Mutating an antibody Fv against a MoaD/ThiS family protein

The target was a MoaD/ThiS family protein from Anaerolineaceae, with this sequence: MNKKPVINVRFFSHLKDKAGVDAISMEIAPNSTIADLKQQIIAAYPALDTHLTNILILINSQIAIDEDVIPDDCTVSFMTPIGGG

The starting binder was an antibody Fv: VH: DVQLQESGPSLVKPSQTLSLTCSVTGDSINLLLWSWIRKFPGNRLEYMGYVVAFGYTEYNPSLKSRISITRDTSKNQYYLDLNSVTTEDTATYYCANTSAGYWGQGTLVTVSA VL: DIVLTQSPATLSVTPGNSVSLSCRASQSVYRALHWYQQKSHESPRLLIKYASTLHSGIPSRFSGSGSGTDFTLSINSVETEDFGMYFCQQDLRWPDTFGGGTKLEIK

Predicted structure:
């Protein structure tokens, strides 16, 4: 059972344009947090640097914050700056 | 356990607004994503849209701005308004959080003169 | 929109036998493909998340496989309570979509 978790990442709103894709599949380290995922995403998609702060984030259907641990086989959605509609 | 219950009229006339309420018990709606889904005669399912924290919504483009989904956290309810209905909007309407596997029992709404 | 095509539309089976239901996506959804059962006059029941993960409380005779565009739901030794409609759903690319369903009925 040494397989790294694989998750889906969805980008909404202007983040799609900056990333150049609307969704990706990523391997992550076990027990990665949302903060860790942001760093991994920015390394792969540098145009997103500075654009992943103060935004609405979901793990599946639940609101998430930077300290939340990401489960295996889930979808993390990066949506819109807080206050967007 | 989380439970969802749809309520609203079962018959709506064409051109009127279809308005439904989903009452949620067993958890707060505050931090979760809440959707409306409908099943047409003939078993076709359509994901209509959802609402989440801060009132953020996403709507199926097929509904062409006829749809509004809102919530009231003080009542632990969320709502569907579908404007300018036609007979093609006749369906069973479900409130749901599909990722968590939570579904209401469904309510049949018939659009007829 | 991603189109999910389920086949066959109707599957007749004698209880005790095993079946497989197909769902094909018009473009890749990675593993973001989920399976539901719906019996007459009931709400949908989540069976499988992310192609192969059994939802809590679902019997182990249900299993799922696939990734990308081709997915299969398998039921080993079908029981009488298993008859009904089965739908696949993708939630990778908005709007989320459902397949047209497979009706599982007694032979």
């Amino acid at each position: 059972m040494n397989k790294k978790p694989v998750i889906n990442v969805r980008f909404f709103s202007h983040l799609k344009d900056k990333a150049g894709v609307d969704a990706i599949s990523m391997e992550i380290a076990p027990n990665s947090t949302i903060a860790d995922l942001k760093q991994q995403i920015i390394a792969a998609y540098p145009a997103l640097d500075t654009h992943l702060t103060n935004i609405l984030i979901l793990i599946n259907s639940q609101i998430a914050i930077d300290e939340d641990v990401i489960p295996d086989d889930c979808t993390v959605s990066f949506m819109t700056p807080i206050g967007g509609g | 356990d989380v439970q969802l219950q749809e309520s609203g009229p079962s018959l709506v006339k064409p051109s009127q607004t279809l308005s439904l309420t989903c009452s949620v018990t067993g958890d707060s709606i505050n931090l979760l994503l809440w959707s409306w889904i409908r099943k047409f005669p003939g078993n076709r399912l359509e994901y209509m849209g959802y609402v989440v924290a801060f009132g953020y919504t996403e709507y199926n483009p097929s509904l062409k701005s006829r749809i509004s989904i809102t919530r009231d956290t003080s009542k632990n309810q969320y709502y569907l308004d579908l404007n300018s209905v036609t007979t093609e909007d006749t369906a069973t309407y479900y409130c749901a959080n599909t990722s968590a596997g939570y579904w209401g029992q469904g309510t049949l709404v018939t659009v007829s003169a | 929109d991603i189109v999910l095509t389920q086949s066959p539309a109707t599957l007749s089976v004698t209880p005790g036998n095993s079946v497989s239901l197909s769902c094909r996506a018009s473009q890749s959804v990675y593993r973001a493909l989920h399976w539901y059962q719906q019996k007459s006059h009931e709400s949908p029941r989540l069976l499988i998340k992310y192609a192969s993960t059994l939802h809590s409380g679902i019997p182990s005779r249900f299993s799922g496989s696939g990734s990308g565009t081709d997915f299969t739901l398998s039921i080993n030794s079908v029981e009488t309570e298993d008859f009904g409609m089965y739908f696949c759903q993708q939630d990778l690319r908005w709007p989320d979509t459902f397949g047209g369903g497979t009706k599982l009925e007694i032979k």

Every structure and binding verdict here came from prediction, not measurement. Residues are numbered sequentially along each chain, not by an antibody numbering scheme.

The site spanned several strands and loops of the target. The heavy chain made backbone hydrogen bonds to target Ser61 and Ile63 and covered a hydrophobic patch around Leu56 and Met79. The light chain lay against target Asn8, Arg10, the stretch from Asp22 to Ser25, and Asp73 to Thr75. Each candidate was built on the baseline, the best design so far, and compared with it.

The first candidate carried heavy-chain A100L, and the predicted verdict was stabilizing for binding. Ala100, in CDR-H3, had no steady contact with the target, and leucine only grazed target Ser61. So small a contact hardly explained the gain. A100L entered the baseline.

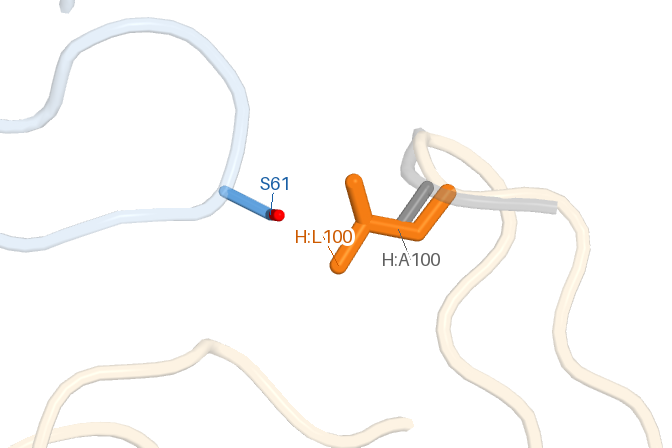
Heavy-chain A100L beside target Ser61, with the old side chain gray, the new one orange and the target's residues blue. These views use one predicted model apiece and draw its polar contacts as dashes; some don't hold up in repeat predictions, and the text doesn't count them.

Heavy-chain F54E with light-chain R93K was, as modelled, a large loss for binding. Heavy-chain Phe54 had brushed target Leu56, and light-chain Arg93 had formed a salt bridge with target Asp22. The candidate had no reliable pose. Lysine kept the positive charge, so glutamate beside a hydrophobic patch was the likelier culprit.

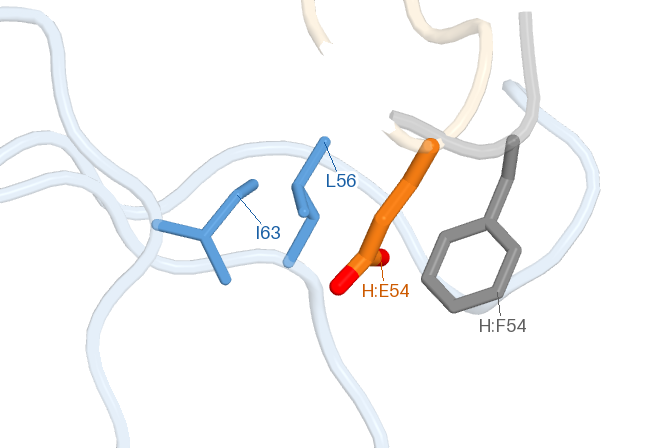
Heavy-chain F54E laid onto the baseline pose, near target Leu56 and Ile63.

Predicted binding strength for light-chain Y30R with L92R was far lower than for the baseline. Tyr30 had rested on target Ile24 and Ser25, while Leu92 had packed against target Asn8 and Ala23 and hydrogen-bonded to target Arg10 through its backbone. No dependable pose emerged. Adding positive charges near Arg10 at the expense of packing may have been responsible.

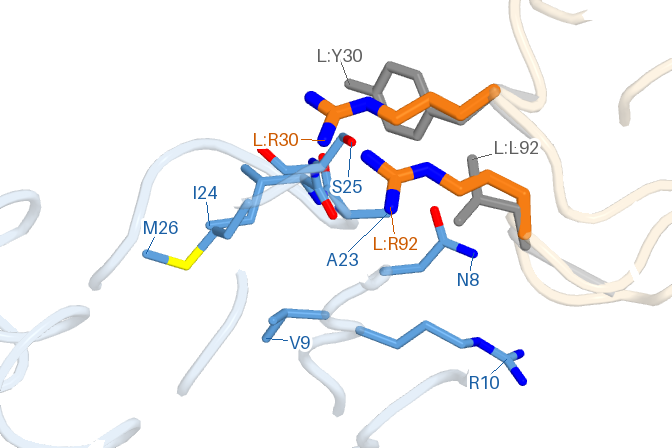
Light-chain Y30R and L92R laid onto the baseline pose, near target Asn8 to Arg10 and Ala23 to Met26.

Relative to the baseline, heavy-chain S99T with light-chain D91E greatly weakened the predicted association. Heavy-chain Ser99 had skimmed target Asn60 and Ser61, and threonine settled against Asn60. Light-chain Asp91 had made a backbone hydrogen bond to target Arg10, whereas glutamate only brushed Arg10 and Thr75. The longer acid may have disturbed CDR-L3, though neither mutation was tested alone.

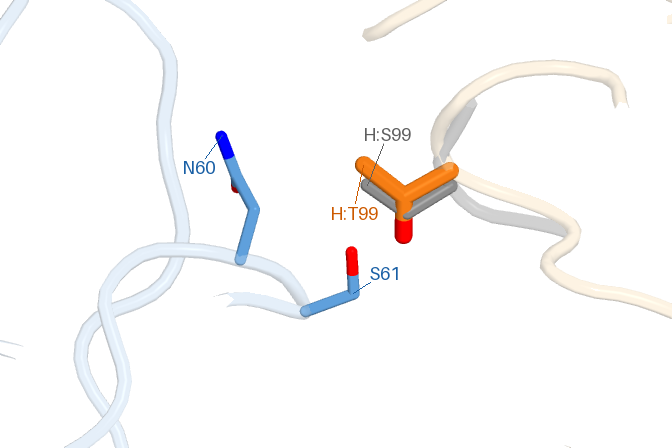
Heavy-chain S99T beside target Asn60 and Ser61.

With heavy-chain Y56H and light-chain Y30R, the binder's modelled hold on the target was much weaker. Heavy-chain Tyr56 had covered target Leu56, Met79 and Thr80, a surface that the smaller, more polar histidine would probably cover less well. Light-chain Tyr30 was also taken from its seat on target Ile24 and Ser25. The complex could not be placed with confidence, and either mutation could have been the cause.

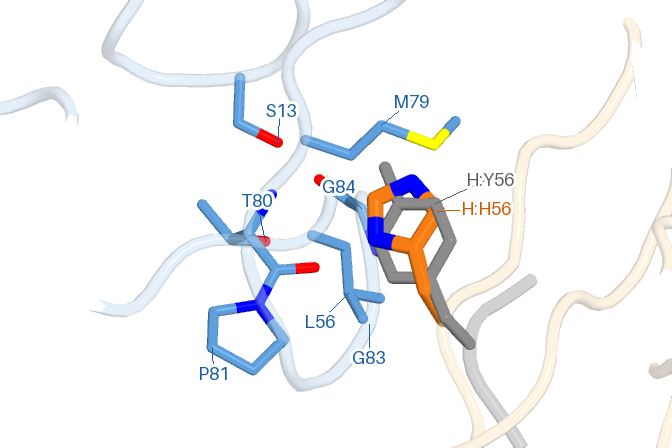
Heavy-chain Y56H among target residues including Leu56, Met79 and Thr80.

The next candidate combined heavy-chain L33P and light-chain R93T, predicted to be strongly destabilizing. Heavy-chain Leu33 had packed on target Ser61 and shared a backbone hydrogen bond with it. Proline has no backbone NH and restricts loop shape, while threonine could not replace light-chain Arg93's salt bridge to target Asp22. No convincing pose remained.

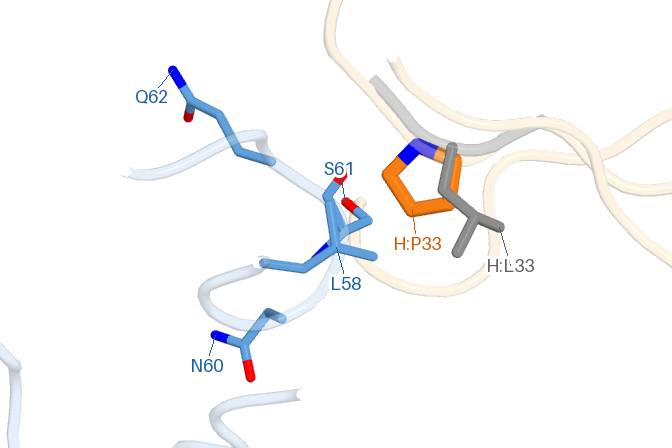
Heavy-chain L33P laid onto the baseline pose, near target Leu58 and Asn60 to Gln62.

Heavy-chain L31N with light-chain D96N came out as a large predicted loss. Heavy-chain Leu31 had met target Ile63 through both packing and a backbone hydrogen bond, and in the baseline light-chain Asp96 had a salt bridge to target Arg10. The asparagines removed hydrophobic surface at one position and charge at the other, which plausibly explained why the pose became uncertain.

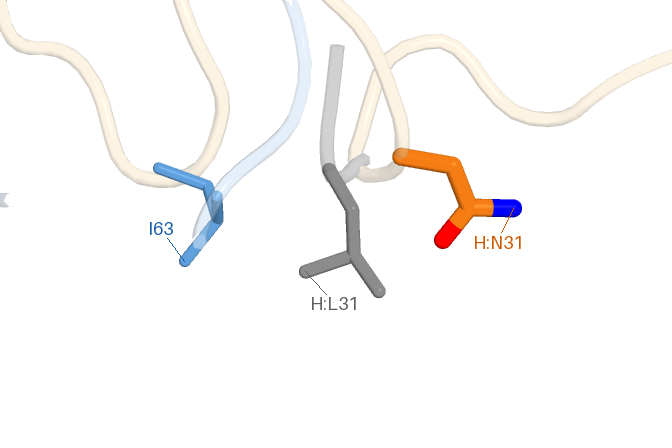
Heavy-chain L31N laid onto the baseline pose, beside target Ile63.

Binding for light-chain Y30D alone was computed to be far weaker than for the baseline. The tyrosine had lain across target Ile24 and Ser25, and with aspartate there was no reliable pose. A short, charged side chain, costly to strip of water, appeared a poor substitute for a broad ring.

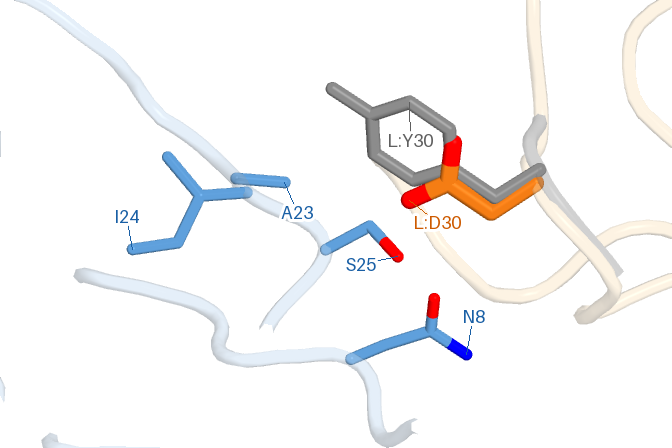
Light-chain Y30D laid onto the baseline pose, near target Asn8 and Ala23 to Ser25.

Heavy-chain N97G with S99N sharply weakened the modelled association. Asn97 had hydrogen-bonded to target Ser61, and glycine made no steady contact. Position 99 moved from the fringe of target Asn60 and Ser61 to pack on Gln62 and Ile63, hydrogen-bonding to the Ile63 backbone. These contacts belonged to a different pose, so they were not simple additions to the old interface.

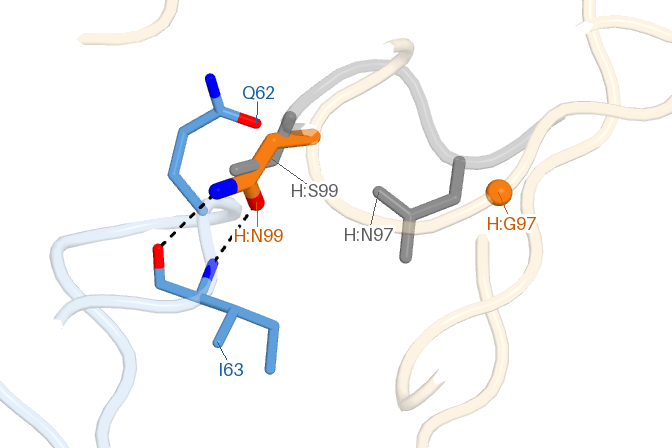
Heavy-chain N97G and S99N near target Gln62 and Ile63, with the old binder laid onto the new pose.

In the light-chain T53D candidate, the predicted hold was much weaker. Thr53, in CDR-L2, had made only glancing contact with target Asp73, yet the candidate had no trustworthy pose. Repulsion from target Asp73 and neighboring Asp72 was a reasonable inference. A residue that contributes little can still sit where the wrong charge is costly.

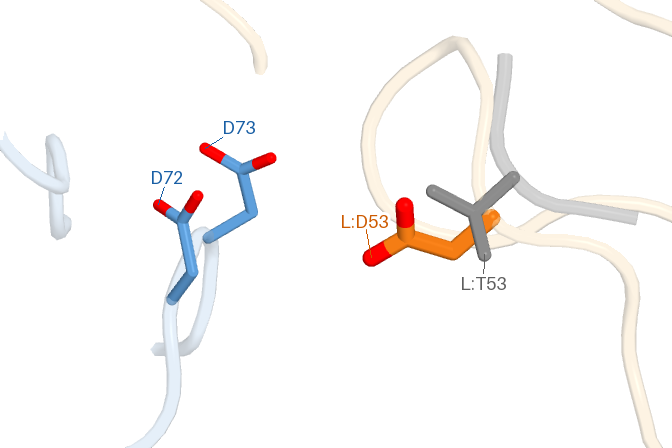
Light-chain T53D near target Asp72 and Asp73.

Light-chain Y30S was predicted to be destabilizing. Serine hydrogen-bonded to target Asn8 and Ser25, in place of tyrosine's packing on Ile24 and Ser25. The penalty was milder than with aspartate, but the new hydrogen bonds apparently did not repay the loss of the ring.

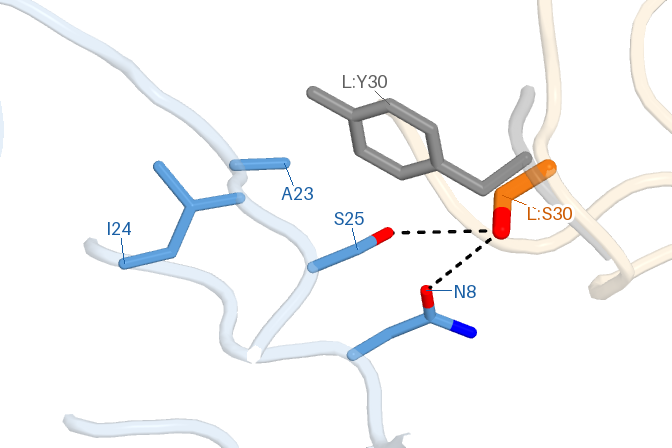
Light-chain Y30S beside target Asn8 and Ala23 to Ser25.

Heavy-chain L33F was a large loss for modelled binding. Leu33's packing and backbone hydrogen bond at target Ser61 gave way to an unresolved pose. Phenylalanine is also hydrophobic and keeps its backbone NH, so the trouble was probably shape, with a rigid ring crowding a place that fitted leucine.

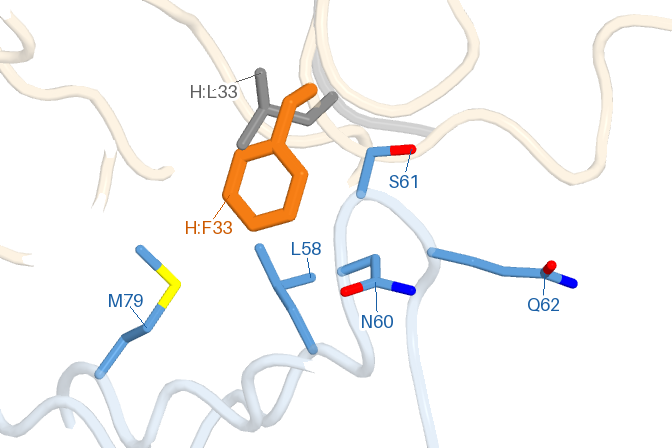
Heavy-chain L33F laid onto the baseline pose, near target Leu58, Asn60 to Gln62 and Met79.

Expected binding strength for light-chain Y50N with D96Q fell far below the baseline. Tyr50 had hydrogen-bonded to target Asn60 and Thr75, including the Thr75 backbone, while packing on Asp73 and Cys74. Asparagine was probably too short to do the same, and glutamine lacked the charge behind Asp96's salt bridge to target Arg10. No firm pose was found.

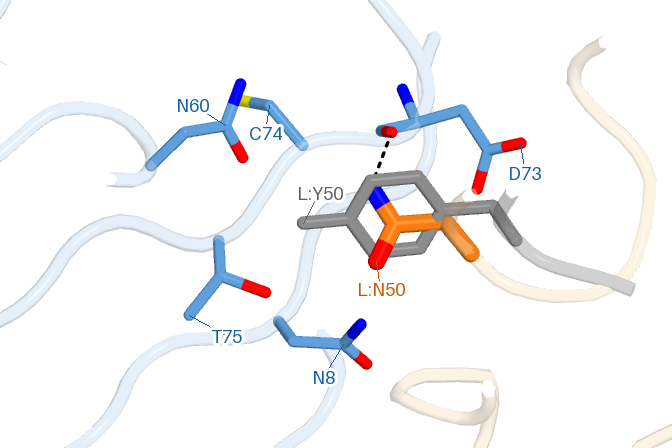
Light-chain Y50N near target Asn8, Asn60 and Asp73 to Thr75.

Relative to the baseline, heavy-chain G55D with light-chain L92F strengthened the predicted association. Heavy-chain position 55 had no steady target contact before or after. Light-chain Phe92 kept leucine's packing on target Asn8 and Ala23 and extended it to Ile24, though the backbone hydrogen bond to Arg10 was gone. Light-chain Tyr30 gave up its own contact with Ile24, and heavy-chain Val52 gained one with target Leu58. The larger ring offered a plausible explanation, but the mutations were not separated. Both joined the baseline.

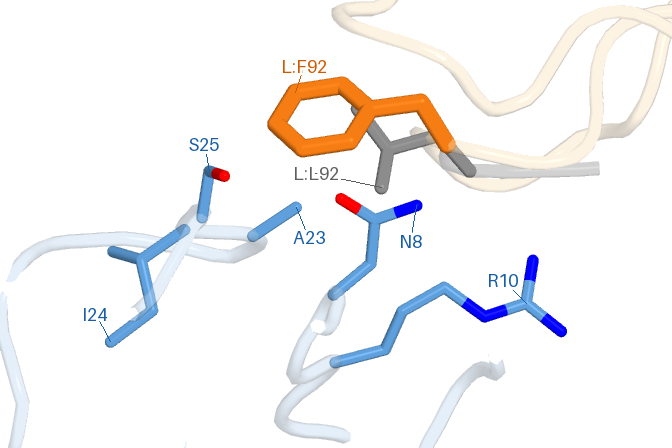
Light-chain L92F against target Asn8, Arg10 and Ala23 to Ser25.

With heavy-chain A53G and light-chain R93K, the modelled hold was about unchanged. Heavy-chain Ala53 had packed on target Ile63, and glycine only brushed Leu56 and Ile63. Light-chain Lys93 rested on target Asp22 without arginine's salt bridge. Neither mutation was kept. The tolerance of lysine here added to the suspicion that heavy-chain F54E had caused the earlier loss, although the baseline had since changed.

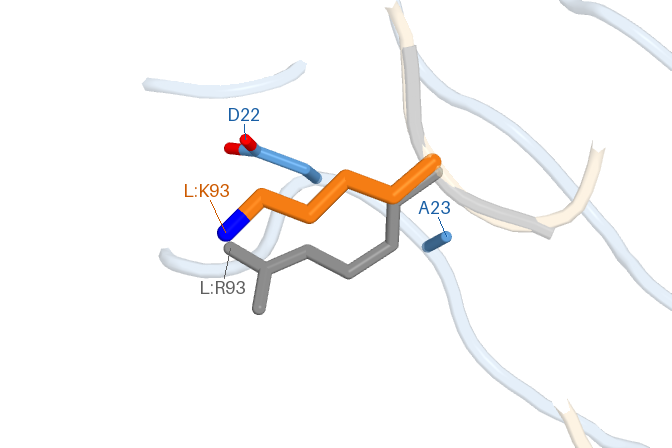
Light-chain R93K beside target Asp22 and Ala23.

Another candidate paired heavy-chain L33S with light-chain F92L, and the prediction was strongly destabilizing. Heavy-chain Leu33 had by then packed on target Leu58 as well as Ser61, and light-chain Phe92 on target Asn8, Ala23 and Ile24. The candidate had no credible pose. Since leucine at light-chain 92 had supported a pose before, shrinking heavy-chain Leu33 to a polar serine was probably the greater harm.

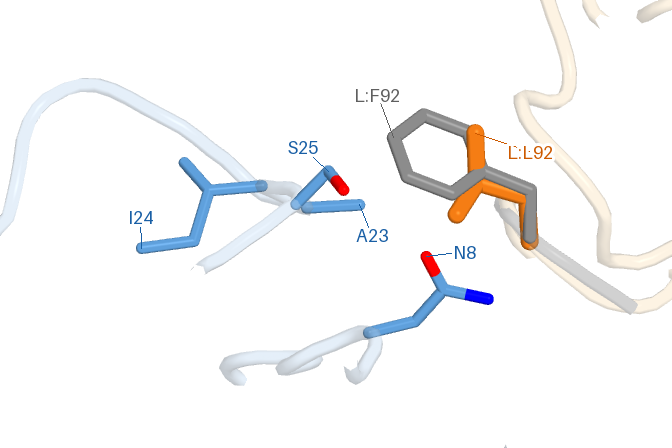
Light-chain F92L laid onto the baseline pose, near target Asn8 and Ala23 to Ser25.

Light-chain D96A alone was a large predicted loss. The salt bridge to target Arg10 disappeared, and alanine made no steady contact. A new hydrogen bond from heavy-chain Ser99 to target Ser61 did not compensate. This pointed to the charge pair as important, in keeping with the earlier candidates carrying asparagine or glutamine here.

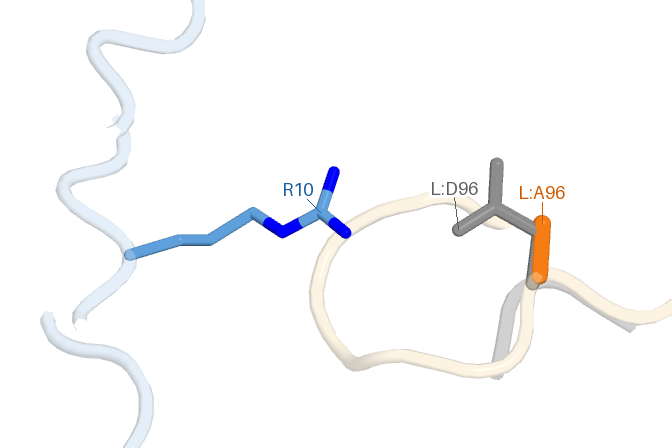
Light-chain D96A opposite target Arg10.

Computed binding strength for light-chain R31H with F92R was far lower than for the baseline. Arg31 had packed on target Asp73 and formed a salt bridge with it, and histidine lost steady contact. Arg92 still packed on target Ala23 and Ile24 and made hydrogen bonds to Asn8, Ala23 and Ser25. Light-chain Asp91 also gained a backbone hydrogen bond to target Asn8, and heavy-chain Ser99 a hydrogen bond to target Ser61. These polar additions seemingly could not offset giving up the salt bridge and the ring together.

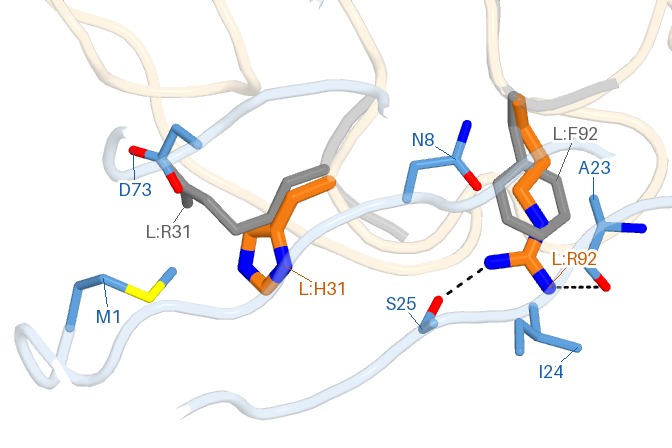
Light-chain R31H and F92R near target residues including Asn8, Ala23 to Ser25 and Asp73.

The best design overall carried heavy-chain G55D and A100L with light-chain L92F. It had a confidently modelled interface and was predicted to bind far better than the start.

Its sequence was: VH: DVQLQESGPSLVKPSQTLSLTCSVTGDSINLLLWSWIRKFPGNRLEYMGYVVAFDYTEYNPSLKSRISITRDTSKNQYYLDLNSVTTEDTATYYCANTSLGYWGQGTLVTVSA VL: DIVLTQSPATLSVTPGNSVSLSCRASQSVYRALHWYQQKSHESPRLLIKYASTLHSGIPSRFSGSGSGTDFTLSINSVETEDFGMYFCQQDFRWPDTFGGGTKLEIK

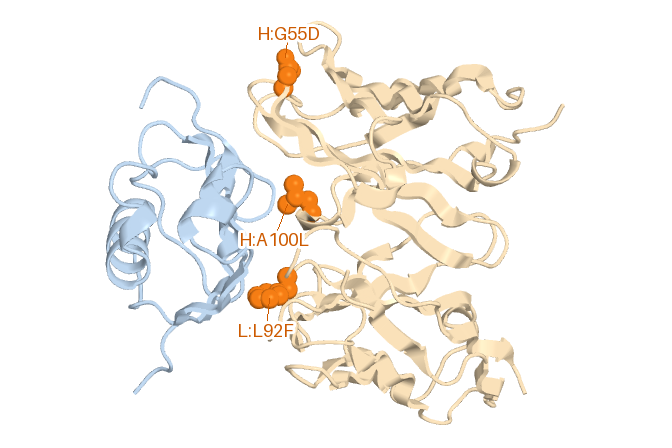
The whole final complex, with the target pale blue, the binder pale orange and the side chains that differ from the start as orange spheres.

On the heavy chain, the predictions favored leucine at 33, against target Leu58 and Ser61, where even phenylalanine fared badly. The best design also kept Leu31 on target Ile63, Asn97 bonded to Ser61, and aromatic Phe54 and Tyr56 over the patch around Leu56, although these were only mutated in pairs. Leucine at 100 was favored for reasons the contacts left unclear.

On the light chain, the clearest predicted preferences were an acid at 96 facing target Arg10 and the tyrosine ring at 30 against Ser25. Paired mutations also supported a large hydrophobic residue at 92 over target Asn8, Ala23 and Ile24, tyrosine at 50 reaching Asn60 and Thr75, and arginine at 31 for Asp73. Position 93 appeared to accept either arginine or lysine beside target Asp22.

The predictions argued against an acid at light-chain 30 or 53 and, less certainly, against charge at heavy-chain 54 or light-chain 92. Across this site, they favored keeping well-fitted packing and complementary charges over trading them for extra hydrogen bonds.